The target is Peptidase M15.

Target sequence: MSFSPQEFACKCGKCGKGFAEMQPTLLSKLNQARQLAGVPFVITSAYRCEEHNRRVGGTPNSAHLRGYAVDIKIQNSMVAMSMLKAFISAGFNRIGYNSRTKFFHVDCDPSLPQNTFFDY

Starting nanobody, numbered sequentially along the chain: EVQLLESGGGLVQPGGSLRLSCAASGFTFTEYSDYWVRQAPGKGPEWVSTIFWKPGLIYYADSVKGRFTISRDNSKNTLYLQMNSLRAEDTAVYYCAKVERKGGRLLSTYRGQGTLVTVSS

The predicted pose of the binder on its target:
Amino acid sequence: MSFSPQEFACKCGKCGKGFAEMQPTLLSKLNQARQLAGVPFVITSAYRCEEHNRRVGGTPNSAHLRGYAVDIKIQNSMVAMSMLKAFISAGFNRIGYNSRTKFFHVDCDPSLPQNTFFDY
Amino acid sequence: EVQLLESGGGLVQPGGSLRLSCAASGFTFTEYSDYWVRQAPGKGPEWVSTIFWKPGLIYYADSVKGRFTISRDNSKNTLYLQMNSLRAEDTAVYYCAKVERKGGRLLSTYRGQGTLVTVSS
């Protein structure tokens, strides 16, 4: 695995949850995407406990609560294109984009609407 | 009710060894992952090691690789952490946790009450 497990820790700093709560399917796709993209992935959010999810404005049905999602920082538009191509090639079919705060959300949560690109 | 009880903590000198145990009871689910997390005084929780369910993938924090070994005995419903070459910075309360899954989905994470490990001269 090309990621350090600590990168997936809940950002609340209190619950001790993170890597073990991540879905192996998400981890596999993410590792493939990183290899394909050839650029650094800076994870800004991964597993979220319920308290942290509320604090950051996440929905009660967020894929982050179930270990299916990560948010990845975008450094510039060329990196964004490389990341997007890699996410699609690795099999992510739920992709979010935030142009103001510059991140992609990707998830493979089967309980959410599939084949979706959304903005924030 | 799922219960996790850690044991095996204590005072040990640097370079010494301890083996932590986590006895689990009160569960009927068969798809689960187990992990250890530790919390040093005044610090936030630090993930230590995870053993995923099938196919039994095992991962360690960089700070413990080569020194700690996680294992599980399913016939006894017990998770272990063998800690060798202990250092002062390993001093913490160690918690075991069990992640309940169904069809790969995360349902719940259970955590024990912790066992104190003190590494001091």
């Amino acid at each position: 695995m090309s990621f350090s497990p600590q990168e997936f820790a809940c950002k609340c700093g209190k619950c001790g949850k993170g890597f073990a709560e991540m879905q192996p399917t998400l981890l596999s796709k993410l590792n493939q995407a990183r290899q394909l993209a050839g650029v650094p992935f800076v994870i800004t959010s991964a597993y979220r406990c319920e308290e942290h999810n509320r604090r950051v404005g996440g929905t009660p049905n967020s894929a982050h609560l179930r270990g299916y999602a990560v948010d990845i920082k975008i450094q510039n538009s060329m990196v964004a294109m490389s990341m997007l191509k890699a996410f699609i090639s690795a099999g992510f079919n739920r992709i979010g984009y935030n142009s103001r705060t510059k991140f992609f959300h990707v998830d493979c949560d089967p309980s959410l609407p599939q084949n979706t690109f959304f903005d924030y | 009710e799922v219960q996790l009880l850690e044991s095996g903590g204590g005072l040990v000198q640097p370079g010494g060894s301890l083996r932590l145990s986590c006895a689990a009871s009160g569960f009927t689910f068969t798809e689960y992952s187990d992990y250890w997390v530790r919390q040093a005084p005044g610090k936030g929780p630090e993930w230590v090691s995870t053993i995923f369910w099938k196919p039994g993938l095992i991962y360690y924090a960089d700070s413990v690789k080569g020194r700690f070994t996680i294992s599980r005995d399913n016939s006894k419903n017990t998770l272990y952490l063998q800690m060798n070459s202990l250092r002062a910075e390993d001093t913490a309360v160690y918690y075991c946790a069990k992640v309940e899954r169904k069809g790969g989905r995360l349902l719940s994470t259970y955590r024990g009450q912790g066992t104190l490990v003190t590494v001091s001269s």

All structures and binding outcomes here are computed predictions, not measurements.

## Trial 1: R105→I + L106→P

With R105→I + L106→P applied, predicted binding is reduced. In the binder's CDR3, L106 packs against target E21 and R66, while R105 only grazes target Q23 and Y68. The variant has no reliably placed complex. Proline may restrict the loop and remove leucine's packing, but neither substitution is tested alone. The starting design is kept.

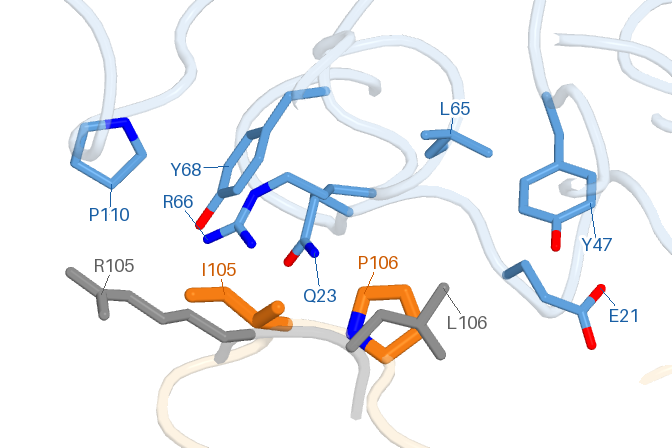
L106→P + R105→I near target E21, Q23, R66 and Y68, with old side chains gray, new ones orange and target residues blue. These views use one predicted model apiece and draw its polar contacts as dashes; only those that persist from model to model count as bonds in the text.

## Trial 2: F52→W + L106→K

With F52→W + L106→K included, the binder is expected to fall far short of the best design so far. F52, in CDR2, rests on target F19 and P24, a nonpolar patch. The pair enlarges that ring and puts a positive charge at binder position 106, near target R66. No dependable pose emerges, and this trial cannot separate the effects. The pair is dropped.

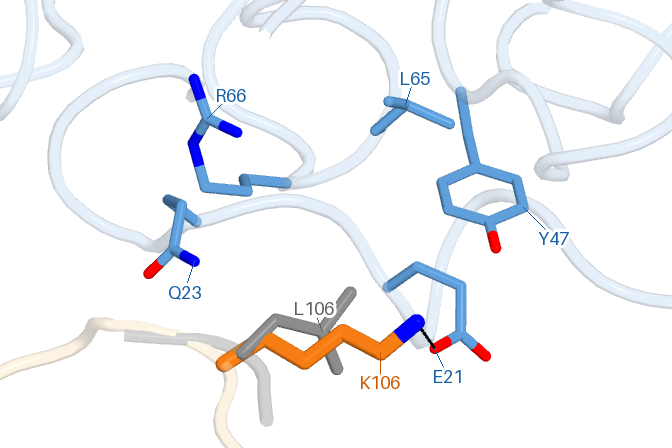
L106→K beside target E21, Y47 and R66.

## Trial 3: T50→Q

For the T50→Q variant, predicted binding strength shrinks sharply. T50, in CDR2, sits against target A20. A short threonine suits a close approach to alanine, and the longer, more polar glutamine may not fit, although its placement is uncertain. T50 stays.

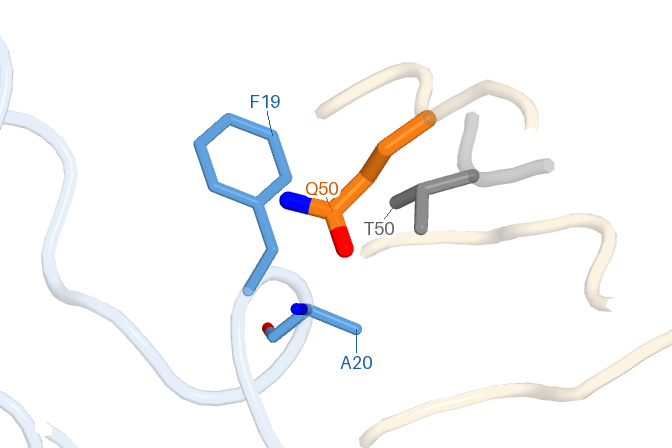
T50→Q beside target F19 and A20.

## Trial 4: Y59→W + G104→Y

Swapping in Y59→W + G104→Y is predicted to leave a much weaker binder. Y59, in CDR2, lies against target M1 and F19, and the backbone of CDR3's G104 hydrogen-bonds to target Q23. The variant cannot be placed with confidence. Added bulk at either site, or the loss of glycine's flexibility, could be responsible. Neither substitution is kept.

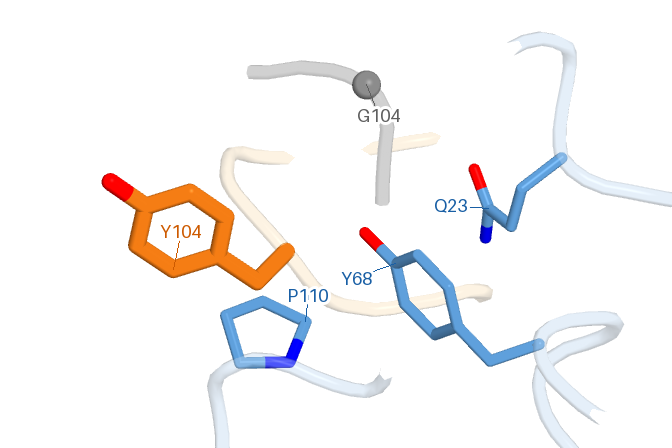
G104→Y, overlaid on the earlier pose, near target Q23, Y68 and P110.

## Trial 5: Y35→W + R105→M

What Y35→W + R105→M produces is much weaker modelled binding. Y35, in CDR1, contacts target A20 and E21 and hydrogen-bonds to the latter. Tryptophan is still aromatic, but is larger and lacks the hydroxyl. That may matter, though the new pose is unresolved and binder R105 changes too. Both are discarded.

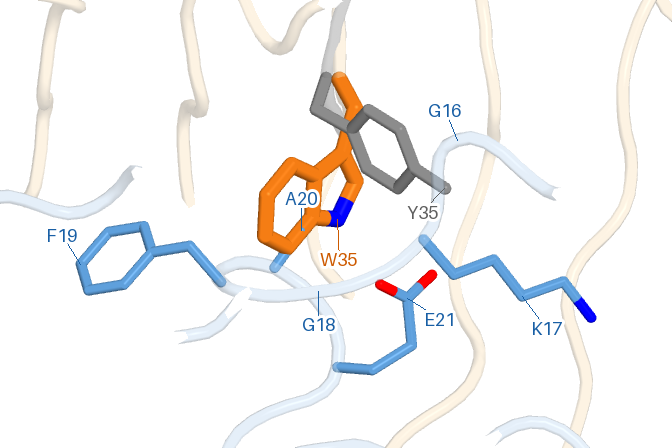
Y35→W, overlaid on the earlier pose, near target K17, A20 and E21.

## Trial 6: Y35→T + R105→F

Carrying Y35→T + R105→F, the binder is predicted to be far weaker than the best design so far. Threonine has a hydroxyl but probably cannot reach target A20 and E21 as tyrosine does. Phenylalanine also removes a charge at the interface's edge. No trustworthy pose distinguishes these explanations, and neither substitution is retained.

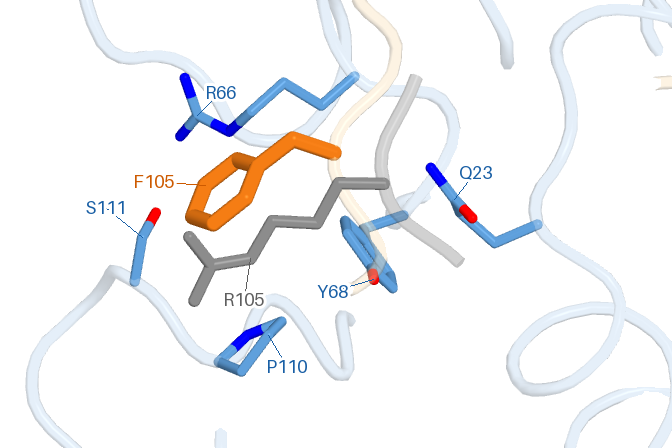
R105→F near target Q23, Y68 and S111.

## Trial 7: Y59→N + V99→I

With Y59→N + V99→I applied, computed binding is greatly reduced. Asparagine gives up the ring that covers target M1 and F19. V99, in CDR3, already touches target A20, so isoleucine might crowd it. The variant's contacts are uncertain, and the starting design stands.

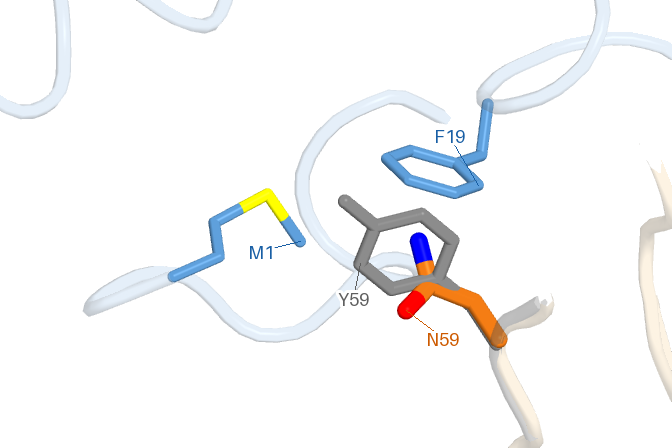
Y59→N, overlaid on the earlier pose, beside target M1 and F19.

## Trial 8: R101→S + R105→Y

As long as R101→S + R105→Y is included, the binder is expected to trail the best design so far by a wide margin. R101, in CDR3, hydrogen-bonds to target Q23 and the backbone of target A20 and M22. Serine probably cannot span that distance, though the other substitution may contribute. The variant finds no convincing pose and is set aside.

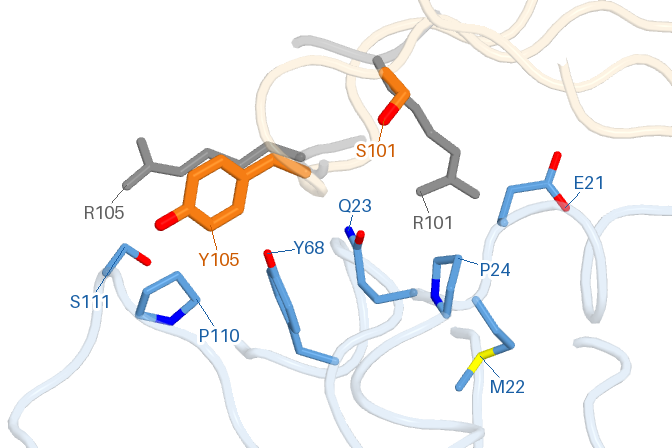
R101→S + R105→Y, overlaid on the earlier pose, near target M22, Q23 and Y68.

## Trial 9: F52→V + R101→L

For the F52→V + R101→L variant, predicted binding strength drops steeply. Valine offers less surface to target F19 and P24, and leucine's side chain cannot donate arginine's hydrogen bonds. Either loss could explain why the complex is poorly defined. Neither substitution goes forward.

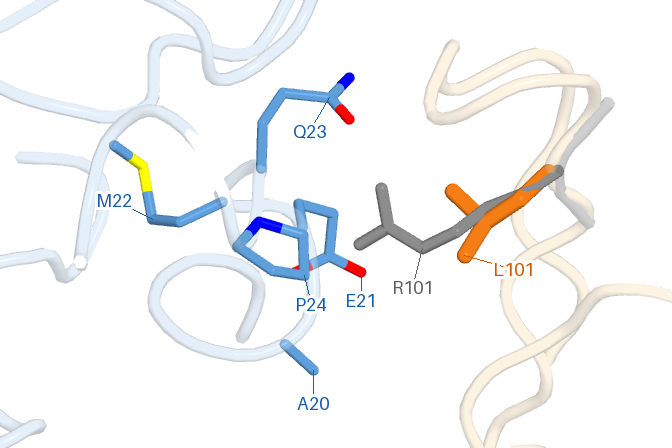
R101→L, overlaid on the earlier pose, near target A20, M22 and Q23.

## Trial 10: S33→T

Swapping in S33→T is predicted to make a stronger binder. S33, in CDR1, has no consistent target contact, whereas T33 packs against target A20. Binder T50 also gains contact with target F19. Threonine keeps the hydroxyl and adds a methyl group, which plausibly fills a small gap beside the alanine. This becomes the best design so far.

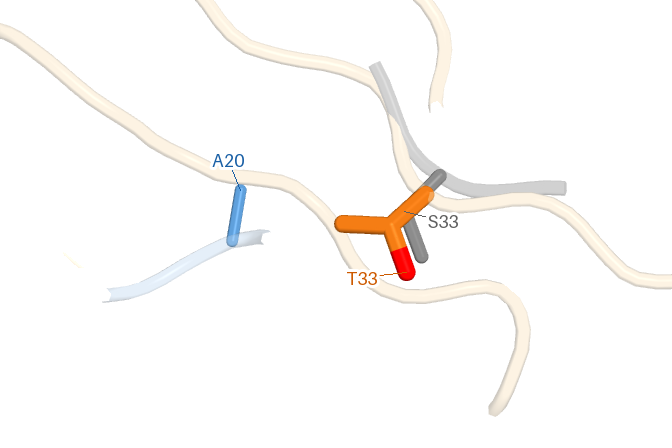
S33→T beside target A20.

## Trial 11: Y35→K

What Y35→K produces is far weaker predicted binding. Lysine might seem a natural partner for the acidic target E21, yet no reliable pose results. This lone substitution suggests that charge cannot replace tyrosine's rigid ring, which packs against target A20 and E21 while positioning a hydroxyl. Y35 stays.

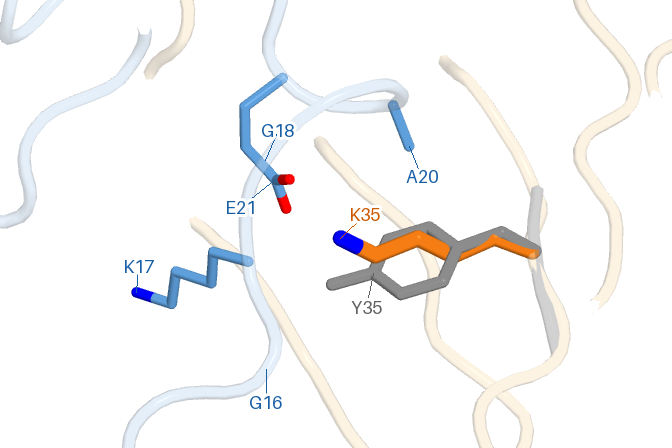
Y35→K, overlaid on the earlier pose, near target K17, A20 and E21.

## Trial 12: L106→I

Carrying L106→I, the binder is expected to be much weaker than the best design so far. In that design, L106 nestles against target E21, Y47 and R66; isoleucine's contacts cannot be assigned. The side chains are equal in size and similarly nonpolar, but isoleucine branches nearer the backbone, so shape appears to matter. Leucine is retained.

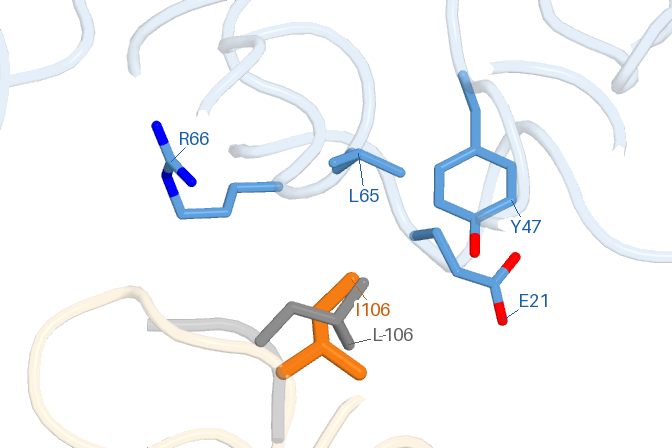
L106→I among target E21, Y47, L65 and R66.

## Trial 13: Y59→L + R101→T

With Y59→L + R101→T applied, modelled binding is sharply reduced. In the best design so far, R101 hydrogen-bonds to the backbone of target E21 and lies against target Q23. Threonine is probably too short for this, while leucine offers no aromatic face to target M1 and F19. The new arrangement is unresolved, and the pair is dropped.

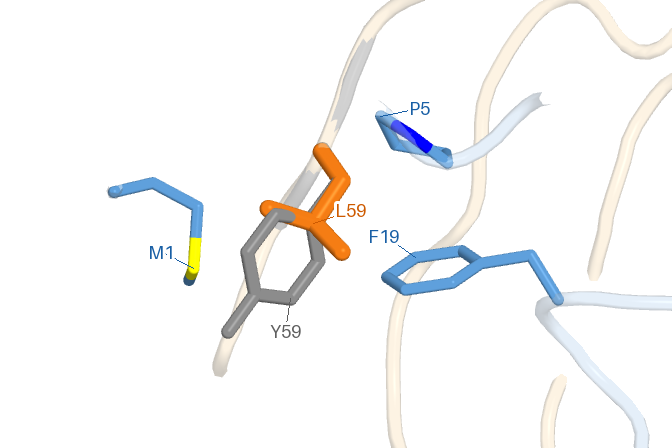
Y59→L, overlaid on the earlier pose, near target M1, P5 and F19.

## Trial 14: P55→N + L107→I

With P55→N + L107→I included, the binder is expected to outbind the best design so far. Neither position, in CDR2 and CDR3 respectively, touches the target consistently before or after, and binder T50 loses its contact with target F19. The contacts do not explain the gain. Both substitutions are carried forward alongside S33→T.

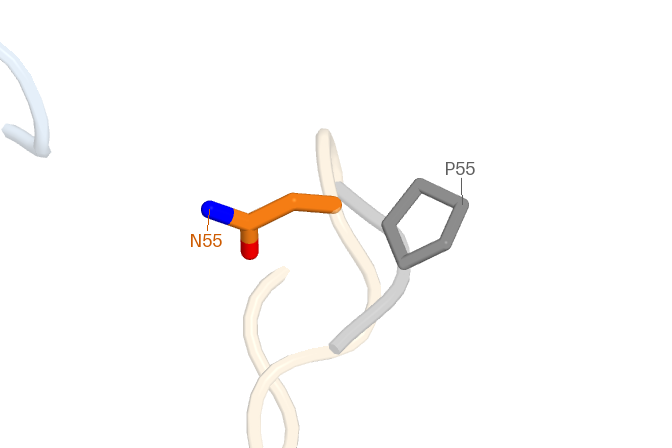
P55→N, with no target residue close enough to be drawn.

## Trial 15: R105→N + L106→I

For the R105→N + L106→I variant, computed binding strength falls markedly. Binder R105 only brushes target Q23, Y68 and S111, while L106 presses against target E21 and R66. No clear pose forms. As L106→I alone does badly in trial 12, it may account for this loss too. Neither is kept.

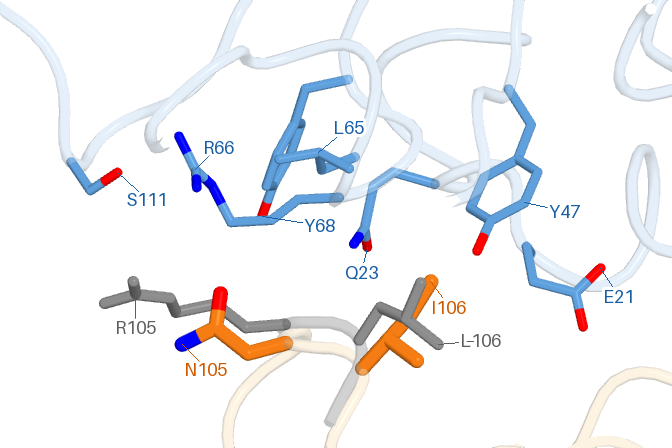
L106→I + R105→N near target E21, Q23, R66 and Y68.

## Trial 16: V99→Y + R101→L

Swapping in V99→Y + R101→L is predicted to leave a far weaker binder. Tyrosine may be too large for valine's place against target A20, and leucine cannot reproduce arginine's hydrogen bonds to the backbone of target A20 and M22. With the pose uncertain, either could be responsible. Both are discarded.

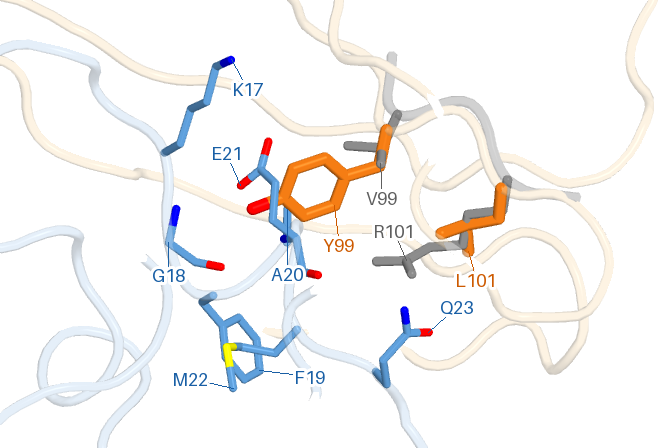
V99→Y + R101→L, overlaid on the earlier pose, near target A20, E21 and M22.

## Trial 17: L106→K

What L106→K produces is much weaker computed binding. Leucine probably packs against the nonpolar stems of target E21 and R66. Lysine lacks its branched shape and brings a positive charge near that arginine, although the new contacts are unknown. This substitution alone could explain trial 2. L106 stays.

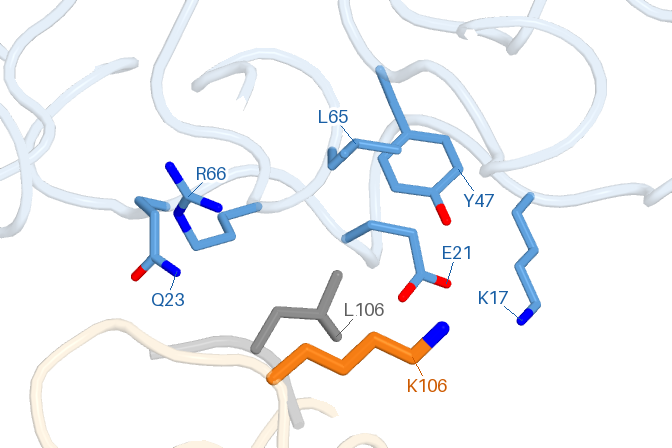
L106→K among target E21, Y47, L65 and R66.

## Trial 18: F52→W + W53→G

Carrying F52→W + W53→G, the binder is predicted to be stronger than the best design so far. Beforehand, binder F52 touches target F19 and binder W53 touches target P24. Afterwards, W52 spans target F19, A20 and P24, G53 makes no lasting contact, and framework W47 loses target F19. The larger ring appears to take over its neighbour's job, perhaps with glycine making room, but neither substitution is isolated. Both are kept.

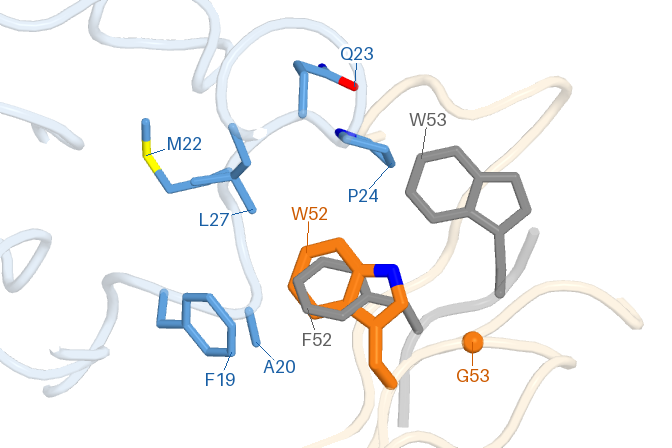
F52→W + W53→G beside target F19, A20 and P24.

## The resulting design

The overall best design carries S33→T + F52→W + W53→G + P55→N + L107→I. It is predicted to bind far better than the starting design, with a confidently modelled interface.

Final sequence: EVQLLESGGGLVQPGGSLRLSCAASGFTFTEYTDYWVRQAPGKGPEWVSTIWGKNGLIYYADSVKGRFTISRDNSKNTLYLQMNSLRAEDTAVYYCAKVERKGGRLISTYRGQGTLVTVSS

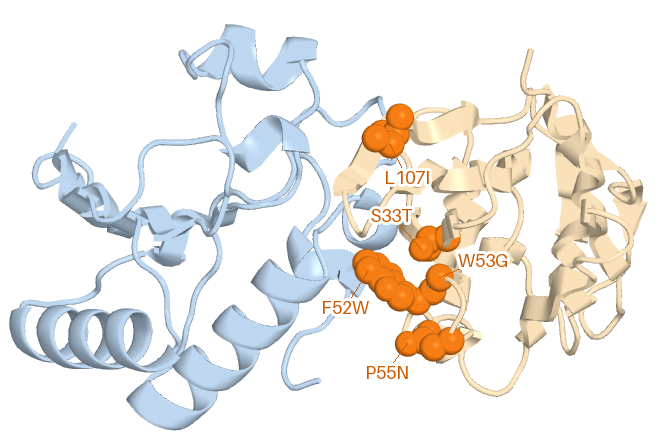
The final complex, with the target pale blue, the binder pale orange and side chains that differ from the start as orange spheres.

## What this target wants from a binder

The predictions favor a close fit around target F19, A20 and E21. Aromatic binder residues W52 and Y59 cover the nonpolar surface of target M1, F19 and P24, while compact T33 and V99 meet target A20. Binder Y35 and T109 both pack against target E21 and hydrogen-bond to it. Position 101 appears to need arginine's reach to the target backbone, and position 106 leucine's particular shape against target E21 and R66. Framework P45 and W47 add packing, though they, like T109, are never varied.

Single substitutions argue against glutamine at binder position 50, lysine at 35, and lysine or isoleucine at 106. Paired substitutions suggest, less firmly, avoiding replacement of Y59 or R101 and extra bulk at 99 or 104. Overall, the predictions favor keeping the hydrogen-bonding side chains and L106 while adding well-fitted nonpolar contact around target A20.